User: The target, a DUF2203 domain-containing protein from Chloroflexota, is: MQARYYTVEEANALLPSLRSVVKELLEARQRIVDAQPELWPTLEKAVGNGGSRKAGAVLADFEKIQRAVKAIEGLGLQLKDINTGLIDFLSERDGREVYLCWRFDEPRVAHWHDLDAGFAGRQPL

The starting nanobody is: QLQLVESGGGLVQAGGSMRLSCAASRNFNYMVMGWHRQAPGKQRELVAKILFDKTYYADSVKGRFTISRDNTKNTVYLQMNSLKVEDTAVYYCAAFDFRDFEEYWGQGTQVTVSS

Predicted starting complex, target first:
């Protein structure tokens, strides 16, 4: 399958809609974290008819995360860390492949890193 | 399908430390990841699990073992400190994917704690 490349301008133009998707994802994540965490093992085997209202609400939040991840992947992007909302965009810099790197708490796509460097090795554009 | 490969097991003296790693073949950001163990003649038991940044531990390992994850490397870790002979077991990495309600298991890595 063909990789989807983004310029810095394309990545920043996408950001308003991407931010909305990632916000919903992070909110759903937080609701699951705040719910009774000991229910999570029983959710591994729950199919449909959960016996409690709280279990049903947690499953709905998992479904929201699933939809958000699907949307992100459908744009050709990588969700690198759900805990922080870290997104990588495949891009090109000086004739080589790199990732443009954006974290949800950042106002713009303003960093890049080599494919193997990760967030810790990111540099300003 | 998700593949899980454990590493880092081996022989260690009681009181020692060991770190297990579990490499996943694809992104597991939204999965429940965990470590289970099976000692000879015993049933497999939960050791630790992690969902997002929240962790849970069996009482027998609480305070000695730490589960962590690096989502950017698709890797889950189990840091085992203050090891006891009774920690001897095969340790399995496990994942639960809430999108399809599938369980995935690694092949296991042997941890042997000698006195």
């Amino acid at each position: 399958m063909q990789a989807r490349y983004y310029t810095v301008e394309e990545a920043n133009a996408l950001l308003p809609s991407l931010r909305s998707v990632v916000k919903e994802l992070l909110e759903a994540r937080q609701r699951i974290v705040d719910a009774q965490p000991e229910l999570w093992p029983t959710l591994e085997k729950a199919v449909g008819n959960g016996g409690s209202r709280k279990a049903g609400a947690v499953l709905a939040d998992f479904e929201k995360i699933q939809r958000a991840v699907k949307a992100i992947e459908g744009l050709g992007l990588q969700l690198k860390d759900i805990n922080t909302g870290l997104i990588d965009f495949l891009s090109e810099r000086d004739g080589r492949e790199v990732y443009l790197c954006w974290r949800f708490d950042e106002p713009r796509v303003a960093h890049w890193h080599d494919l193997d460097a990760g967030f810790a090795g990111r540099q300003p554009l | 399908q998700l593949q899980l490969v454990e590493s880092g097991g081996g022989l260690v003296q009681a009181g020692g430390s060991m770190r297990l790693s579990c490499a996943a073949s694809r992104n597991f950001n939204y999965m429940v990841m965990g470590w289970h163990r099976q000692a000879p003649g015993k049933q497999r038991e939960l050791v630790a699990k992690i969902l997002f940044d929240k962790t849970y531990y069996a009482d027998s390992v609480k305070g000695r073992f730490t589960i962590s994850r690096d989502n950017t490397k698709n890797t889950v870790y189990l840091q085992m400190n203050s090891l006891k002979v009774e920690d001897t077991a095969v340790y399995y990495c496990a994942a639960f994917d809430f999108r399809d309600f599938e369980e995935y298991w690694g092949q296991g890595t042997q941890v042997t704690v000698s006195s």

Where do they meet?

Model: Mainly along the target's helices. The binder's CDR2 covers target Arg29, Val33 and Trp40, while CDR1 reaches Val69 and CDR3 meets Phe62 and Ile65. Numbering is sequential along each chain, not by an antibody scheme. All structures and binding effects here are computed, with no experimental test behind them.

User: What does Lys49Met/Asp53Ser/Glu103Gln do to the binder?

Model: Asp53 forms a salt bridge with target Arg29, while Lys49 and Glu103 graze target Pro41 and Lys45, respectively. Computed binding stays about level, so the start remains the working design. In a shifted pose, Met49 meets target Trp40 and Ser53 hydrogen-bonds to Arg29, perhaps offsetting the lost bridge.

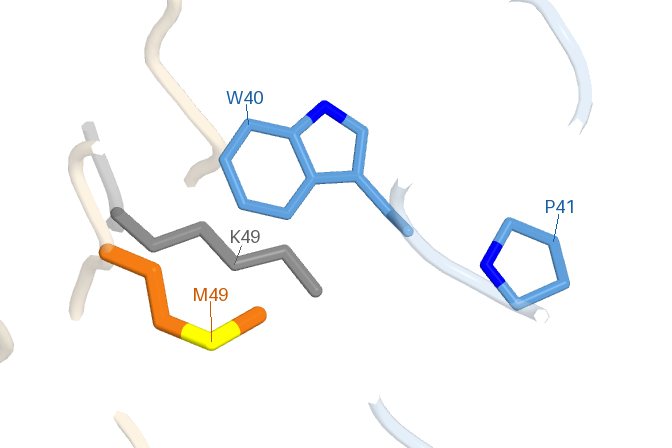
Lys49Met near target Trp40 and Pro41, with the old side chain gray, the new one orange and target residues blue. These views use one predicted model apiece and draw its polar contacts as dashes; only those that persist from model to model count as bonds in the text.

User: And Leu51Lys/Asp53Thr/Arg99Thr?

Model: Leu51 rests against target Trp40 and Phe62, Asp53 pairs with Arg29, and Arg99 brushes Gln66. The step is predicted to be damaging. The variant cannot be placed reliably, possibly because lysine brings charge into an aromatic patch as the salt bridge goes.

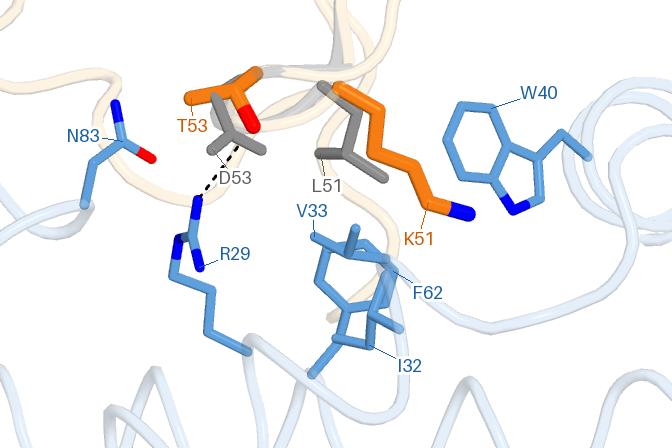
Leu51Lys/Asp53Thr with target Arg29, Trp40 and Phe62.

User: What about Leu51Ile/Phe52Gln/Arg99Ser?

Model: Alongside Leu51 and Arg99, this replaces Phe52, which nestles among target Arg29, Val33, Ile65 and Ile82. Computed binding goes down sharply, with no dependable pose. Polar glutamine may suit that largely hydrophobic pocket poorly.

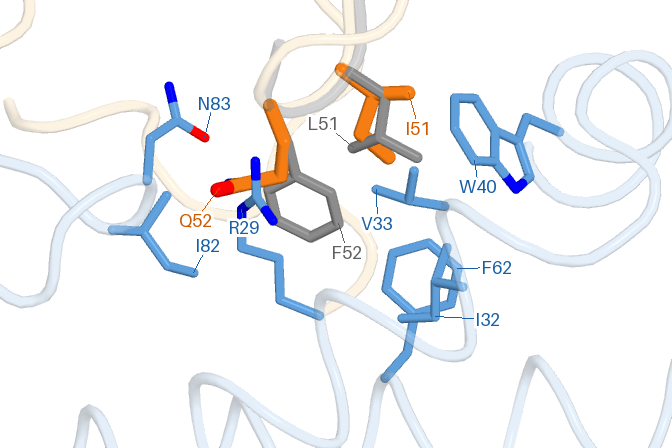
Leu51Ile/Phe52Gln laid onto the earlier pose, with target Val33, Trp40 and Ile82.

User: How does Lys54Gly/Asp97Ser fare?

Model: Lys54 lies across target Val33 and Trp40; Asp97 has no steady partner. The pair is predicted to be tolerated, but is not kept. Gly54 only skims those residues, suggesting that the lysine's packing is dispensable.

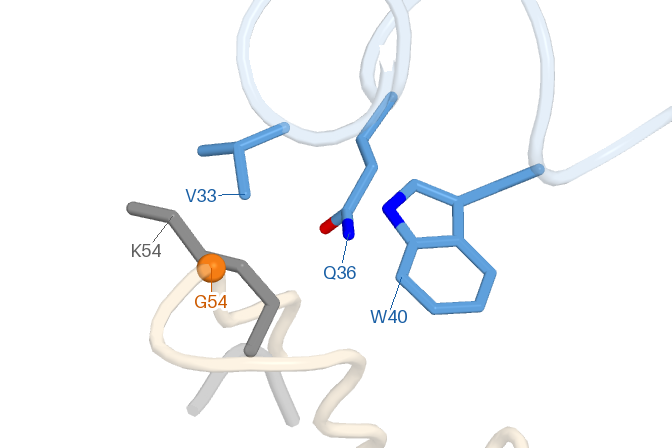
Lys54Gly beside target Val33, Gln36 and Trp40.

User: And Asn29Asp/Phe52His/Lys54Ser?

Model: Binder Asn29 grazes target Lys80 and Ile82, Phe52 fills its pocket, and Lys54 covers Val33 and Trp40. This variant is expected to be a much weaker binder, and its placement is uncertain. Histidine is aromatic but may be too small and polar to replace Phe52.

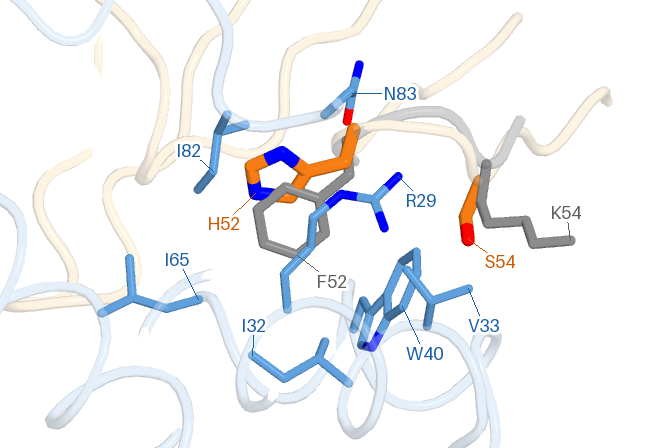
Phe52His/Lys54Ser laid onto the earlier pose, with target Val33, Trp40 and Ile82.

User: What happens with Leu51Phe/Phe96Val/Phe101Tyr?

Model: Leu51 contacts target Trp40 and Phe62, Phe96 brushes Leu43 and Lys45, and Phe101 skims Leu59. Computed binding hardly moves, so the working design stands. Phe51 adds target Ile32 and Tyr101 meets Glu44, but binder Tyr56 leaves target Pro37. Gains and losses may cancel.

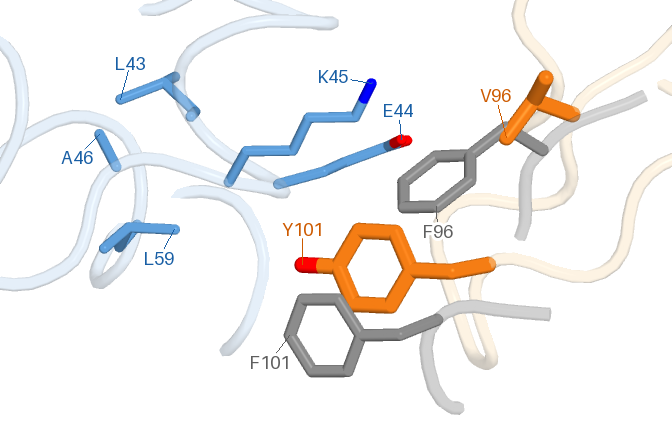
Phe96Val/Phe101Tyr with target Leu43, Glu44 and Leu59.

User: And Asn29Tyr/Arg99Gly?

Model: Both old residues touch the target lightly, Asn29 at Lys80 and Ile82, Arg99 at Gln66. The step is predicted to be tolerated and is not carried forward. Tyr29 lies against target Leu79 and Ile82 and hydrogen-bonds to the Leu79 backbone. However, the pose shifts and Lys54 leaves target Val33 and Trp40, plausibly an even trade.

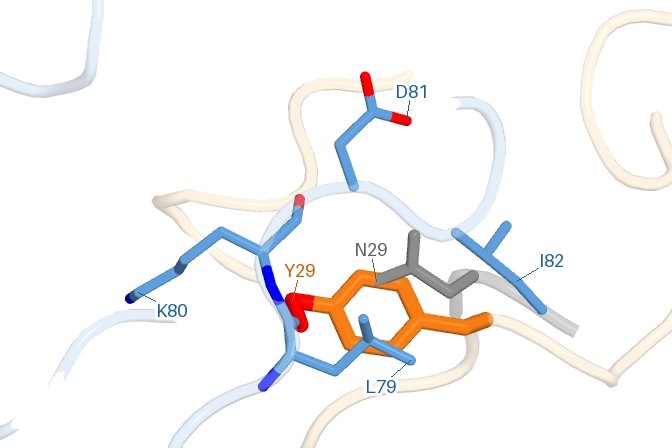
Asn29Tyr beside target Leu79 through Ile82.

User: What of Asn29Ser/Leu51Phe/Phe96Leu?

Model: Leu51 sits on target Trp40 and Phe62, while the other two make only glancing contacts. Computed binding goes down, and no clear pose emerges. Leu51Phe also appears in a tolerated step, and the contacts do not explain the difference.

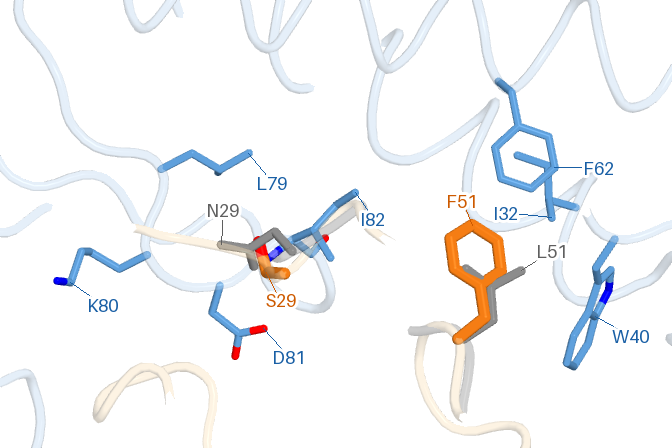
Asn29Ser/Leu51Phe with target Trp40, Phe62 and Ile82.

User: And Met31Asp/Phe96Val/Asp97Ser?

Model: Met31 and Asp97 lack steady partners, and Phe96 just reaches target Leu43 and Lys45. The step is predicted to be advantageous and gives the new working design. None of the new residues touches the target consistently, so the cause is unclear; an effect on loop shape is one possibility.

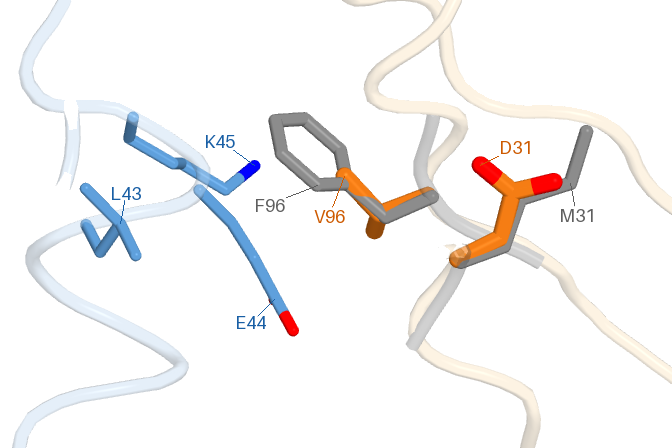
Met31Asp/Phe96Val with target Leu43, Glu44 and Lys45.

User: From there, what does Phe52Thr/Phe98Glu do?

Model: Phe52 now contacts target Arg29, Ile32, Val33 and Ile82, and Phe98 covers Leu43 and Phe62. Computed binding goes down steeply, leaving the pose unresolved. Removing both rings probably leaves hydrophobic surface unfilled.

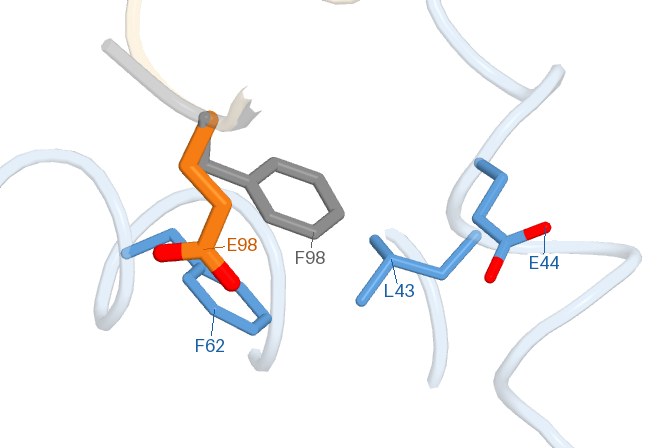
Phe98Glu laid onto the earlier pose, with target Leu43, Glu44 and Phe62.

User: And Phe52Glu/Glu103Trp?

Model: Phe52 occupies that same pocket, while Glu103 has no lasting contact. The pair is predicted to be severely damaging, with no trustworthy placement. Glutamate could in principle pair with target Arg29, but burying its charge among aliphatic side chains likely costs more.

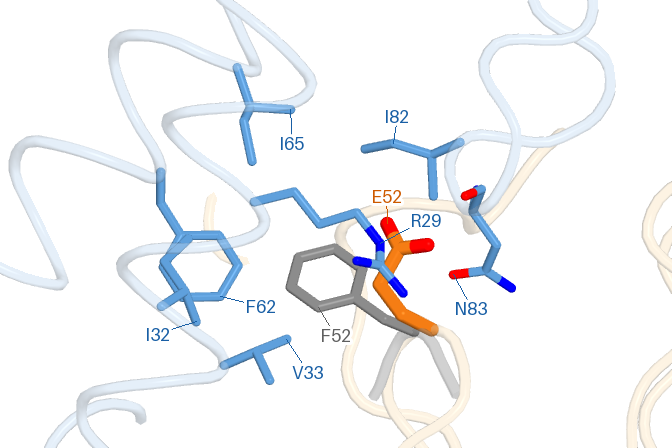
Phe52Glu laid onto the earlier pose, with target Arg29, Ile32 and Ile82.

User: How about Asn27Val/Asn29Leu/Phe52Val?

Model: Asn27 grazes target Leu79 and Lys80, Asn29 now hydrogen-bonds to the target backbone at Leu79 and Ile82, and Phe52 holds its pocket. The result is expected to be a far weaker binder, of uncertain pose. Valine may be too small despite being hydrophobic, and leucine's side chain cannot make those hydrogen bonds.

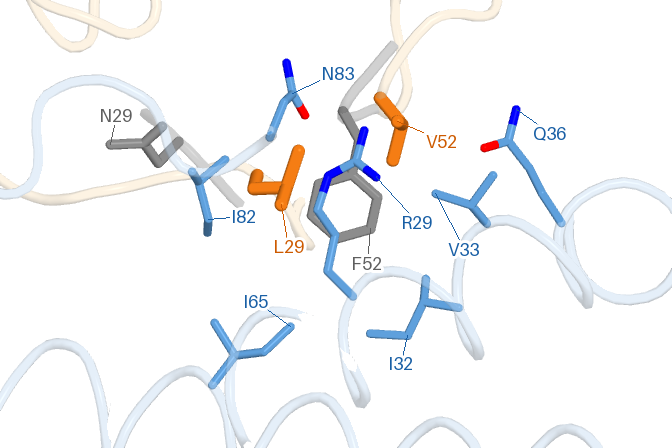
Asn29Leu/Phe52Val with target Ile32, Val33 and Ile82.

User: And Val32Leu/Val96Phe/Arg99Ser?

Model: Neither binder valine has a steady contact. Arg99 makes a salt bridge with target Glu73 and a backbone hydrogen bond to Gln66. Computed binding goes up, and all three substitutions are kept. Leu32 reaches target Trp40 and the restored Phe96 meets Val47, while Ser99 only brushes Gln66. Binder Leu51, Lys54 and Phe98 also gain contacts, so broader hydrophobic packing seems to outweigh the lost polar bonds.

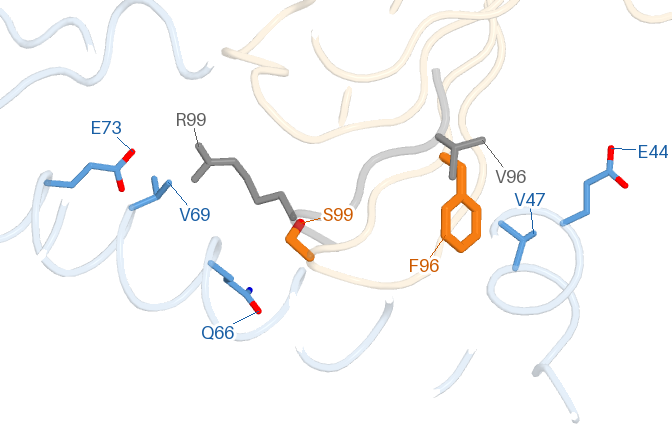
Val96Phe/Arg99Ser with target Val47, Gln66 and Glu73.

User: What does Lys54Gln/Glu103Tyr do?

Model: Lys54 leans on target Val33 and Leu39, and Glu103 still lacks a partner. This variant is expected to be a stronger binder and becomes the working design. Gln54 keeps those contacts, adds target Trp40 and hydrogen-bonds to Gln36, while Tyr103 settles against Val47. Either substitution may help, despite the loss of a salt bridge between binder Lys49 and target Glu44.

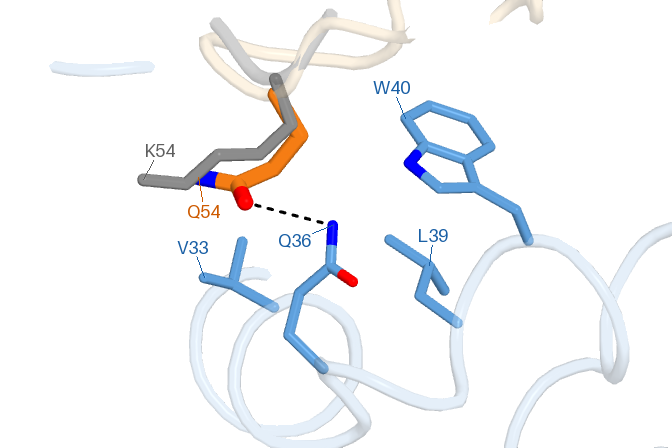
Lys54Gln among target Val33, Gln36, Leu39 and Trp40.

User: And Leu51Val/Phe98Glu/Phe101Pro?

Model: Leu51 touches target Trp40 and Phe62, Phe98 spans Leu43, Leu59 and Phe62, and Phe101 meets Leu59. The step is predicted to be highly damaging. Val51 retains its partners, but Pro101 disengages, the pose shifts and binder Asn29 loses its hydrogen bonds. Glu98 lands near target Glu63, where like charges probably repel.

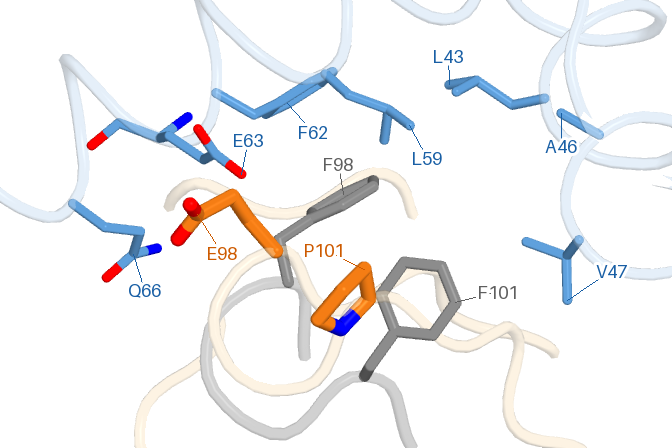
Phe98Glu/Phe101Pro with target Leu59, Phe62 and Glu63.

User: What about Tyr30Phe/Leu32Pro/Ser99Arg?

Model: Tyr30 lies along target Phe62, Ile65, Gln66 and Val69, Leu32 meets Trp40, and Ser99 skims Gln66. Computed binding goes down a long way. Arg99 regains its bridge to target Glu73, but the pose moves, Phe30 slides toward target Leu79 and Ile82, and Asn29 loses its bonds there. Proline may distort CDR1, or the tyrosine hydroxyl may matter.

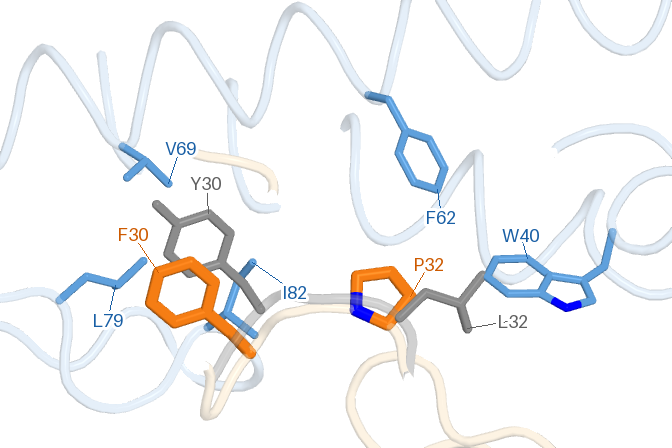
Tyr30Phe/Leu32Pro, with the old binder laid onto the new pose, near target Trp40, Val69 and Leu79.

User: And Asn29Tyr/Thr55Leu/Phe98Val?

Model: Asn29 bonds to the target backbone, Thr55 grazes target Trp40, and Phe98 covers Leu43, Leu59 and Phe62. This is expected to be a much weaker binder. In an altered pose, Tyr29 makes only faint contact, Leu55 has no steady partner, and Val98 keeps target Phe62 but trades both leucines for Ile65 and Gln66. Since Asn29Tyr is tolerated in an earlier step, either the smaller Val98 is costly or Asn29 matters more once its bonds form.

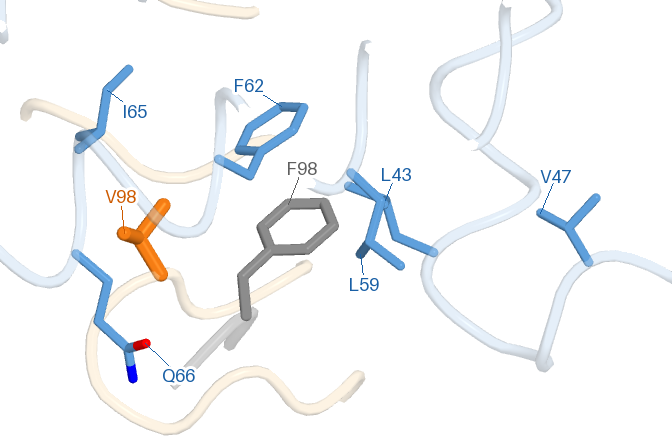
Phe98Val with target Leu43, Leu59, Phe62 and Gln66.

User: How does Met33Ala/Gln54Leu/Tyr103Arg fare?

Model: Binder Met33 has no steady contact, Gln54 hydrogen-bonds to target Gln36, and Tyr103 rests on Val47. Computed binding goes down. Leu54 still packs but cannot form that bond, Arg103 scarcely reaches Val47, and binder Tyr30 leaves target Phe62 and Ile65. Any of these losses could contribute.

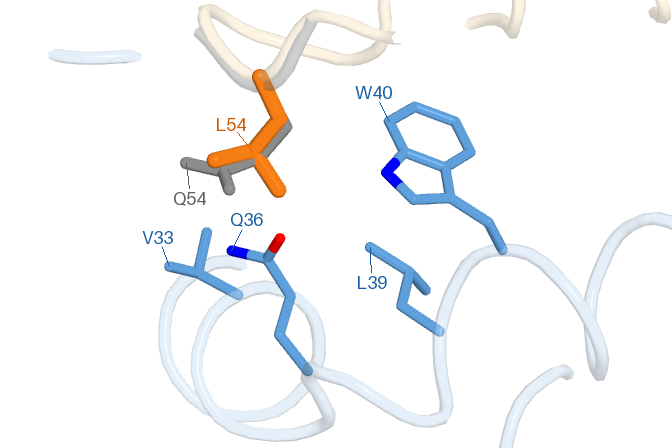
Gln54Leu among target Val33, Gln36, Leu39 and Trp40.

User: Which design is best overall?

Model: The working design with Met31Asp/Val32Leu/Lys54Gln/Asp97Ser/Arg99Ser/Glu103Tyr. It has a confidently modeled interface and is expected to be a much stronger binder than the start.

Its sequence is: QLQLVESGGGLVQAGGSMRLSCAASRNFNYDLMGWHRQAPGKQRELVAKILFDQTYYADSVKGRFTISRDNTKNTVYLQMNSLKVEDTAVYYCAAFSFSDFEYYWGQGTQVTVSS

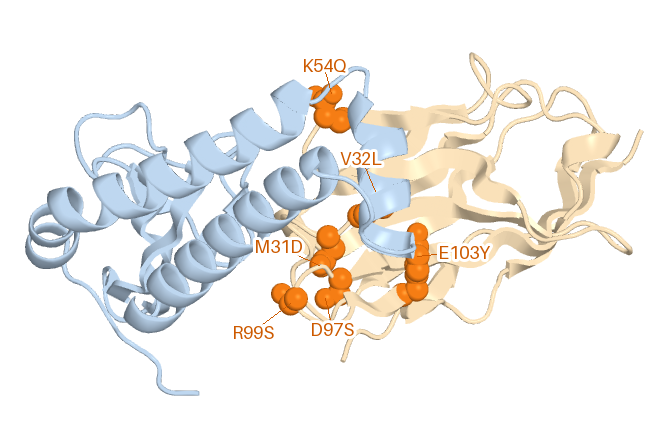
The whole final complex, target pale blue and binder pale orange, with side chains that differ from the start as orange spheres.

User: What does this target want from a binder?

Model: The predictions favor a broad hydrophobic face. Phe52 fills the target pocket around Ile32, Val33 and Ile82, and Phe98 covers target Leu43, Leu59 and Phe62. Every step replacing either ring is predicted to be very damaging. Leu32 and Leu51 meet target Trp40, Tyr30 lies along the helix bearing Ile65, and aromatic Phe96 and Tyr103 cover target Val47.

Around that face, they favor polar side chains with specific target partners: Asn29 with the Leu79 and Ile82 backbone, Asp53 with Arg29, and Gln54 with Gln36. A salt bridge from binder position 99 appears dispensable.

They disfavor small or polar residues at binder positions 52 and 98, charge at 51, and proline at 32 or 101. Because every step combines substitutions, each single-position preference remains an inference.